# Shaping a minibinder for ribosomal protein bS6

The target is the bacterial small ribosomal subunit protein bS6.

Target sequence: MRRYENIVIISPDCTKEEEEELLKRIQGNLEKVGAETVKIDDWGVRRLAYQIKKKDRGHYYFFLLNMDEGTISTMDRFYRTMDLVLRHMFTVVDEKDKGLEKPPEPVVFDELEGEA

Starting binder: SAERKRLEAMVEALSSELIELQILFGRRKPEDPEIRRKAIDAIKKMKAIQKKLKEGELEGLEDEINALREEIKRVKKMIENQ

In silico complex, binder last:
């Protein structure tokens, strides 16, 4: 059992009902694999630095979890079946990051700096 | 076409690697301006690759994808080693 950060990016076009059902299914599957959910943060809809599945925005959710490494592949398989999930990732909490209670947010580089 | 689908899968994998870089950057907040510049350059290259794929300009695209993948790995390592 280790601490993981699970970032899930879902379609910005989800209805509220679709979003709630997806979150319920995610949490249900986490419980099935014996994961303990420490925290869930809604990071909101954010501009993507580049398109994912033809979307230029994504709705980011952050899950702070205690779970067994062996169960990550089960969750990976689950996320891949969900059409509304644009991307997901699991990151083990590093010793350097142990004191961080606030989840880190991905840096979205200013498009003005990168646009030619 | 089989070539286009293969390239699309490679770009999808590359996209995940780049998101990991963006998260790592946010977590470690490297102060070296060269690291930030390289990360921005990686984003620009990803956009260019996506545009070529969308427009059907597939010649040399696999080489561009592989080069960007290696660059992303190098930038991640720079962040981790600082």
């Amino acid at each position: 059992m280790r601490r993981y950060e699970n970032i899930v990016i879902i379609s910005p076009d989800c209805t509220k009902e679709e979003e709630e059902e997806l979150l319920k299914r995610i949490q249900g599957n986490l419980e099935k694999v014996g994961a303990e959910t420490v925290k869930i943060d809604d990071w909101g809809v954010r501009r993507l630095a580049y398109q994912i599945k033809k979307k230029d925005r994504g709705h980011y959710y952050f899950f702070l979890l205690n779970m067994d490494e062996g169960t990550i592949s089960t969750m990976d398989r689950f996320y891949r079946t969900m059409d509304l999930v644009l991307r997901h990732m699991f990151t083990v909490v590093d010793e350097k990051d142990k004191g961080l209670e606030k989840p880190p947010e991905p840096v979205v580089f200013d498009e003005l700096e990168g646009e030619a | 076409s089989a070539e286009r689908k293969r390239l699309e899968a490679m770009v999808e994998a590359l996209s995940s690697e780049l998101i990991e870089l963006q998260i790592l950057f946010g977590r470690r907040k490297p102060e070296d301006p060269e690291i930030r510049r390289k990360a921005i350059d990686a984003i620009k290259k990803m956009k260019a690759i996506q545009k070529k794929l969308k427009e059907g300009e597939l010649e040399g695209l696999e080489d561009e994808i592989n080069a960007l993948r290696e660059e992303i790995k190098r930038v991640k390592k720079m962040i981790e080693n600082q």

Every structure and change in binding described here is a computed prediction, and none has been measured.

## Target R87 and the F109 loop

Problem: What does S15E, in the binder's first helix, do?

Solution: Computed binding goes up sharply. Serine hydrogen-bonds to target R87, whereas glutamate forms a salt bridge with it and keeps the contacts with target Y50. Pairing opposite charges probably explains the gain. This mutant becomes the reference, the design on which further mutations are built and judged.

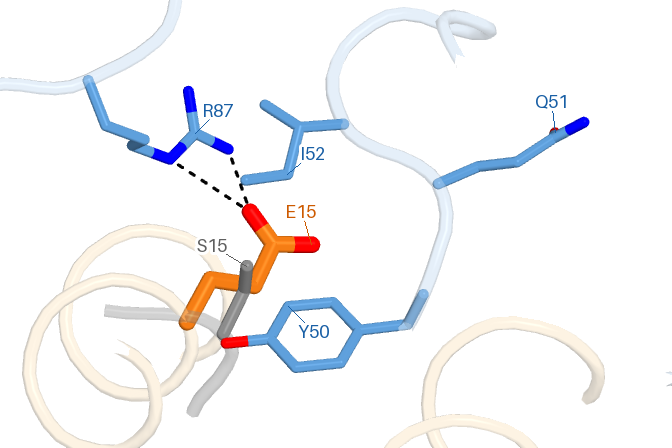
S15E beside target Y50 and R87, with the old side chain gray, the new one orange and target residues blue. Only one of the repeated predictions is pictured each time, with dashes for its possible hydrogen bonds; only those that persist from model to model count as bonds in the text.

Problem: How does F25Q/I40V, with a mutation in each binder helix, compare?

Solution: The calculation disfavors it. Both positions still touch target F109, and valine also meets target L112. Losing an aromatic ring or trimming the isoleucine may loosen the packing, but the effects cannot be separated.

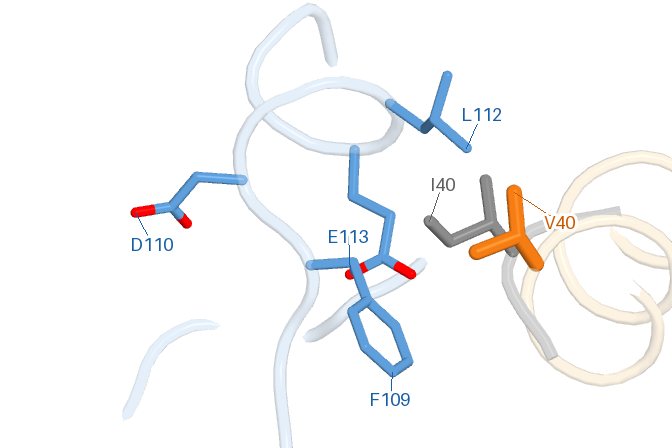
I40V near target F109 and L112.

Problem: What about I43M, in the second helix?

Solution: The predicted effect is strongly negative. Isoleucine rests against target A49 and F109, and methionine trades both for target L112. Despite new contacts elsewhere, the flexible chain seems a poor substitute for the branched one.

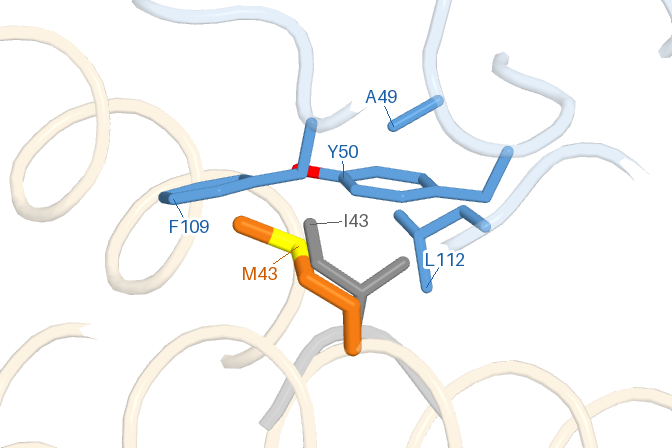
I43M among target A49, Y50, F109 and L112.

## Both helices around target Y50 and F109

Problem: How does L18T, in the first helix, fare?

Solution: It underperforms in silico by a wide margin. Both residues touch target Y50, but the smaller, more polar threonine probably covers the ring less well.

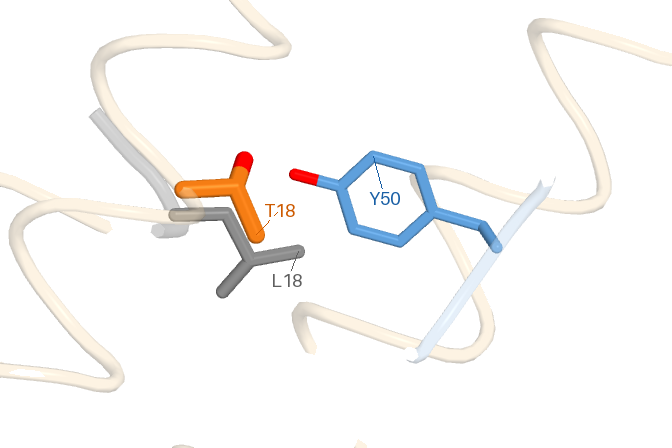
L18T beside target Y50.

Problem: What happens when A39W/I43F puts aromatic rings on the second helix?

Solution: Computed binding goes down steeply. In the reference, both positions meet target F109, and binder I43 also meets target A49. The mutant cannot be placed reliably on the target, so crowding is only a plausible guess.

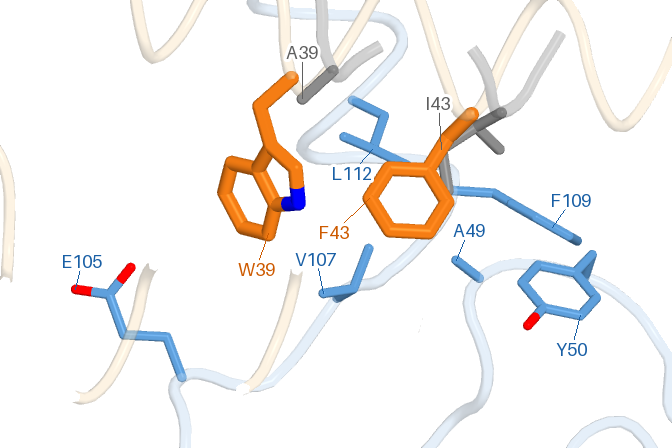
A39W/I43F with target A49, Y50, F109 and L112.

Problem: What is the effect of Q22F, in the first helix?

Solution: The predicted effect is negative. Phenylalanine keeps glutamine's contact with target F109 and adds target A49 and Y50, so the contacts do not explain the loss.

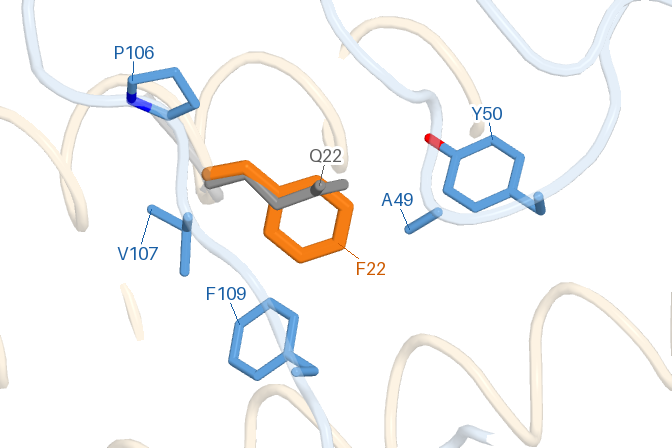
Q22F near target A49, Y50 and F109.

Problem: Where does R28P/Q50F land?

Solution: It is heavily disfavored by the calculation. In the reference, binder R28 forms a salt bridge with target D97, while binder Q50 touches target Y50 and hydrogen-bonds to the backbone of target Q51. The mutant's placement is uncertain, but neither new side chain could supply those polar interactions.

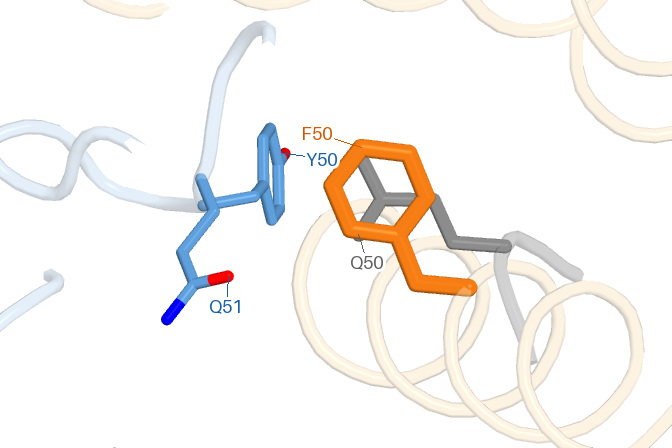
Q50F beside target Y50 and Q51.

Problem: What does R36P do in the second helix?

Solution: Computed binding drops a long way. Arginine lies against target F109, while proline makes no consistent contact. Proline also lacks a backbone amide hydrogen and may distort the helix.

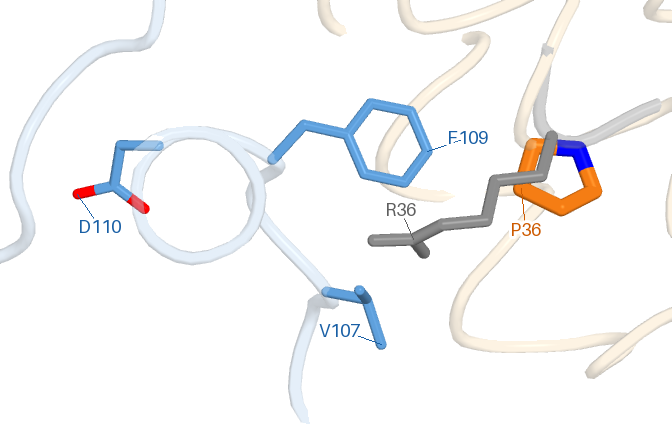
R36P near target V107, F109 and D110.

Problem: How does the combination Q22F/R28L perform?

Solution: It greatly underperforms in silico, with no dependable bound arrangement. The loss exceeds that of Q22F alone, suggesting a further cost from R28L, perhaps because leucine cannot keep the salt bridge to target D97.

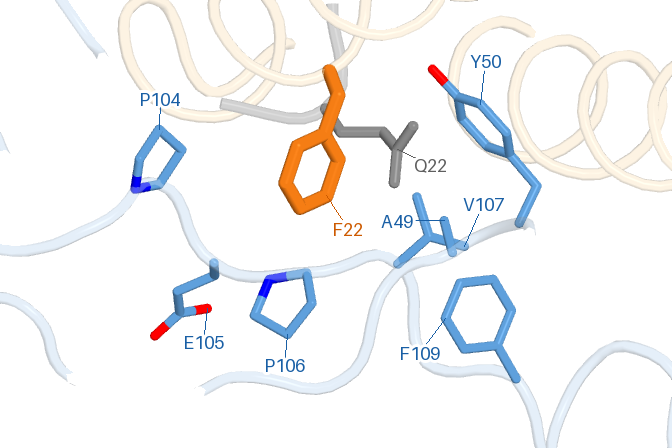
Q22F with target Y50, V107 and F109.

## The binder's basic side chains and their neighbors

Problem: What follows from R27N/M46L?

Solution: The predicted effect is large and negative. Binder R27 forms a salt bridge with target E5, whereas asparagine only grazes target L100 and P104. Leucine preserves methionine's contact with target Y50. The lost charge pair is a likely contributor, though neither mutation is tested alone.

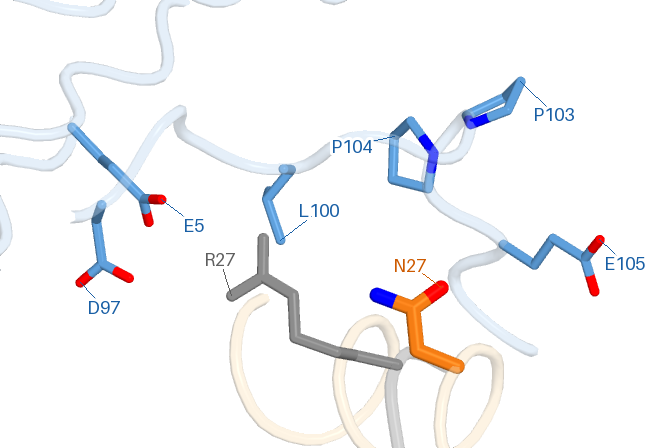
R27N near target E5, L100 and P104.

Problem: What if Q22R/K47L moves a positive charge from the second helix to the first?

Solution: The calculation strongly disfavors it. In the reference, binder Q22 touches target F109 and binder K47 touches target Y50. The modelled complex is too uncertain to show what replaces those contacts.

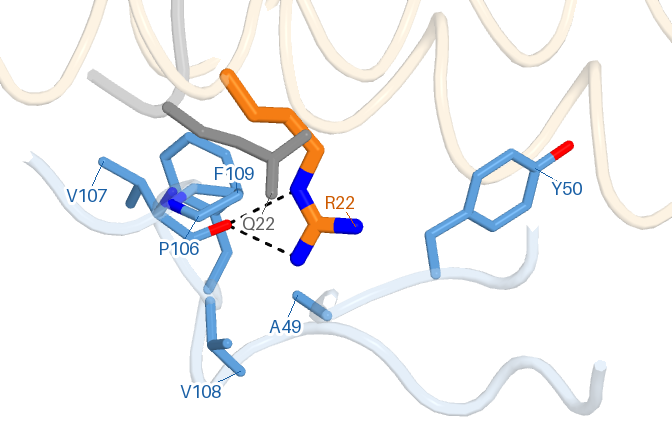
Q22R near target Y50, V107 and F109.

Problem: How does L18H/K47A compare?

Solution: Computed binding goes far down. Histidine stays against target Y50 and hydrogen-bonds to it, but alanine loses lysine's contact with that tyrosine, as binder I19 loses its backbone hydrogen bond there. Either mutation could be disturbing the fit around the ring.

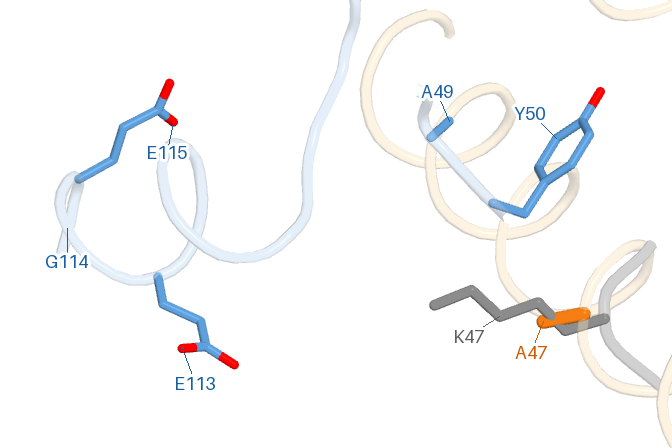
K47A beside target A49 and Y50.

Problem: Which way does R36K move the prediction?

Solution: Computed binding is essentially unchanged, and the reference stays. Lysine gives up target F109 and only brushes target E111 and L112. That contact thus seems dispensable, which suggests that the R36P penalty comes from backbone strain or lost charge.

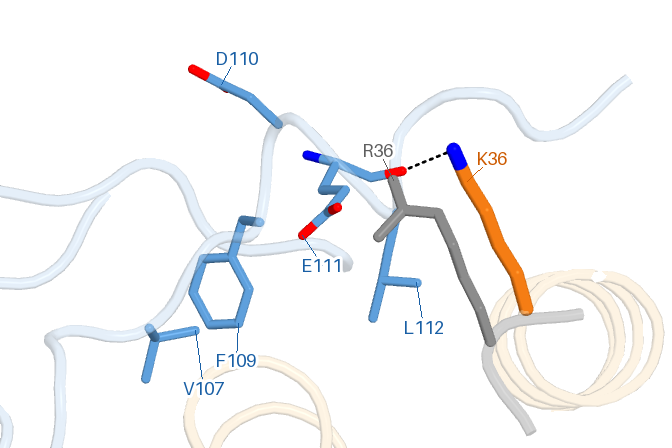
R36K near target F109, E111 and L112.

Problem: And K47R, farther along the same helix?

Solution: It outperforms the reference in silico. Lysine leans on target Y50, while arginine hydrogen-bonds to the backbone of target A49 and reaches target L112 and A116. Binder R36 also gains bonds to target V108 and E111. The longer side chain may help secure both target loops. The reference now carries S15E/K47R.

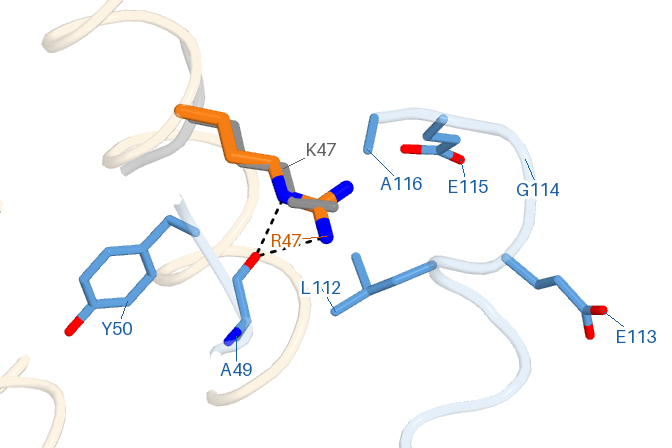
K47R with target A49, Y50, L112 and A116.

## From the target's loops to its sheet

Problem: What does L18V/R27F do to this reference?

Solution: The predicted effect is strongly negative, and the binder's placement becomes unreliable. Valine shortens the side chain facing target Y50, and phenylalanine cannot replace the salt bridge to target E5. Either could be responsible.

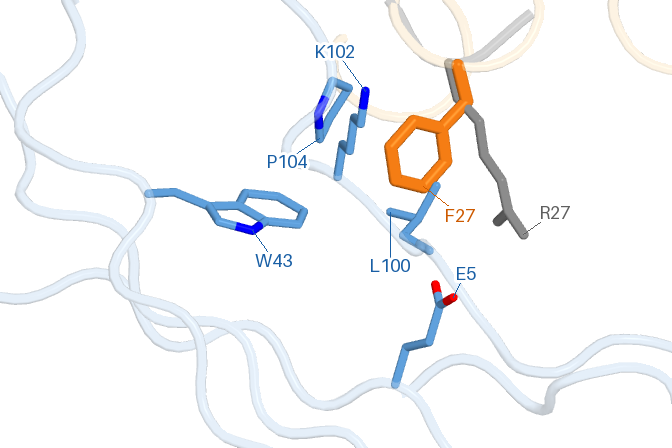
R27F laid onto the earlier design's pose, near target E5, W43 and L100.

Problem: How does I43L, a swap between isomers, fare?

Solution: Computed binding goes down sharply. Leucine retains target A49, F109 and L112 and adds target Y50, so its contacts offer no explanation. Together with I43M, the result suggests that isoleucine's exact shape matters.

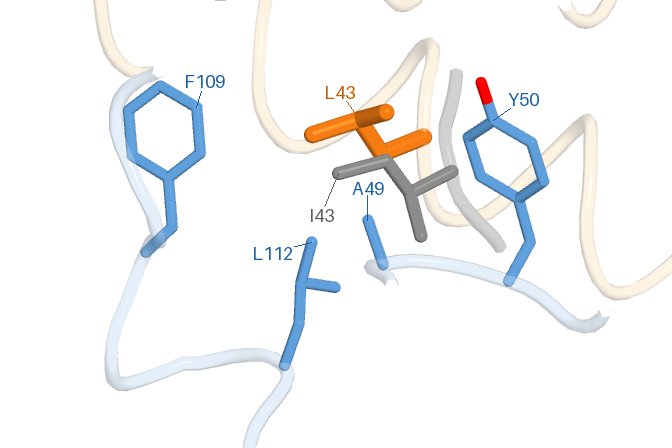
I43L among target A49, Y50, F109 and L112.

Problem: What about Q22E?

Solution: It is strongly disfavored by the calculation. Glutamine only skims target A49, Y50 and V107 in this reference, and glutamate settles against target V107. Holding an unpaired charge in these largely nonpolar surroundings is probably costly.

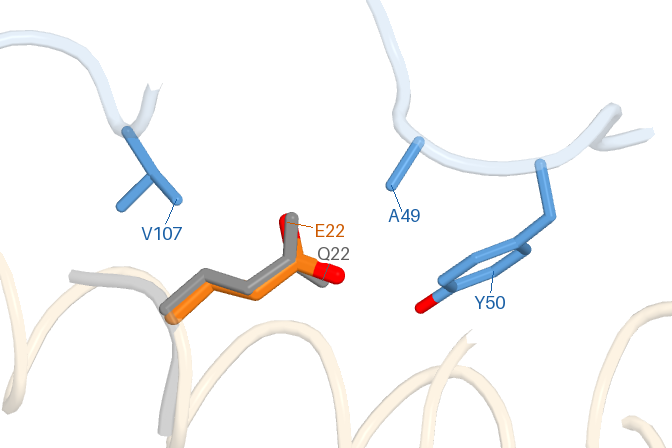
Q22E near target A49, Y50 and V107.

Problem: What happens with F25A?

Solution: The mutant underperforms badly in silico. Phenylalanine spans target V107 and F109, while alanine reaches only the latter. Binder R36 and I40 also lose contacts with that loop, so the ring may hold it in position.

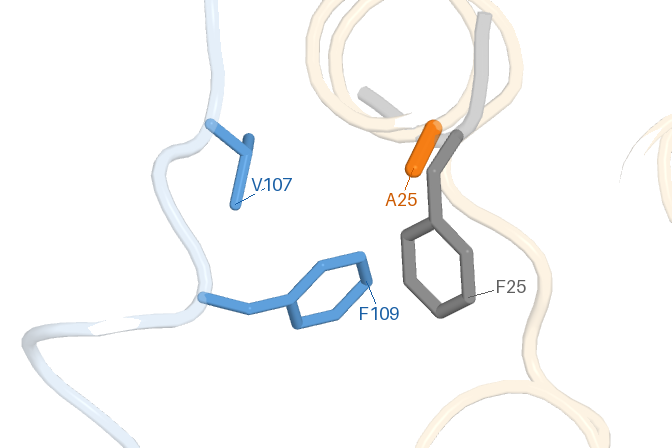
F25A beside target V107 and F109.

Problem: How does E20L/A39V compare?

Solution: The calculation favors it, and both mutations join the reference. Binder position 20 still meets target M89, and position 39 still meets target F109. Binder S16 gains a contact with target M89, and binder R27 with target P104. Leucine and valine plausibly offer their nonpolar partners more hydrophobic surface, but neither can be credited alone.

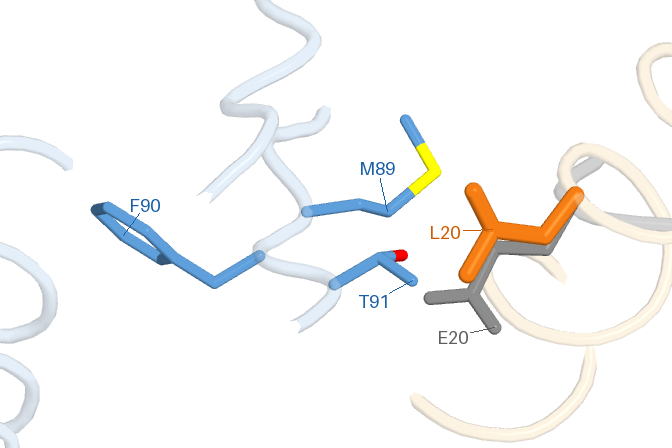
E20L beside target M89, F90 and T91.

## The whole interface

The best design in the series carries S15E/E20L/A39V/K47R, and its computed binding is far above that of the starting binder.

Final binder: SAERKRLEAMVEALESELILLQILFGRRKPEDPEIRRKVIDAIKKMRAIQKKLKEGELEGLEDEINALREEIKRVKKMIENQ

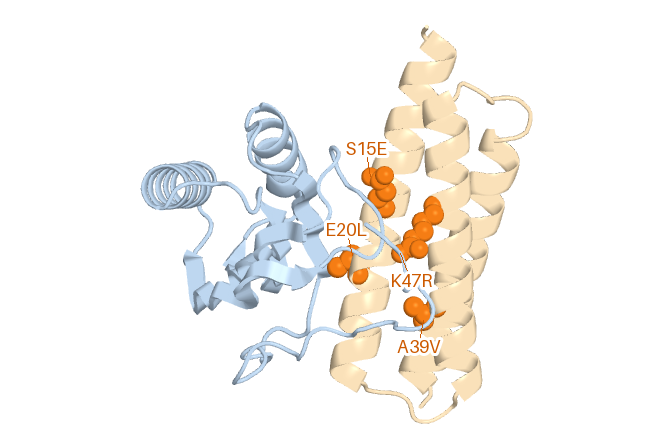
The final complex, with the target pale blue, the binder pale orange and the side chains that differ from the start as orange spheres.

The predictions favor a binder that fits hydrophobic side chains closely around target Y50 and F109. The clearest preferences are leucine at binder position 18, phenylalanine at 25 and isoleucine at 43. Leucine at 20, facing target M89, and valine at 39, facing target F109, are favored as a pair.

Around that core, the calculation prefers charges with a partner: glutamate at binder position 15 for target R87, and arginine at 47 for the backbone of target A49. Binder R27, R28 and Q50 also look worth keeping, though that evidence comes only from double mutants. Position 36 accepts arginine or lysine, and glutamine leads the residues tried at 22.

On the binder, the predictions argue against proline at 36, smaller side chains at 18 or 25, an acid or an aromatic ring at 22, and even conservative swaps at 43. Extra contacts alone do not guarantee better computed binding, as Q22F and I43L show.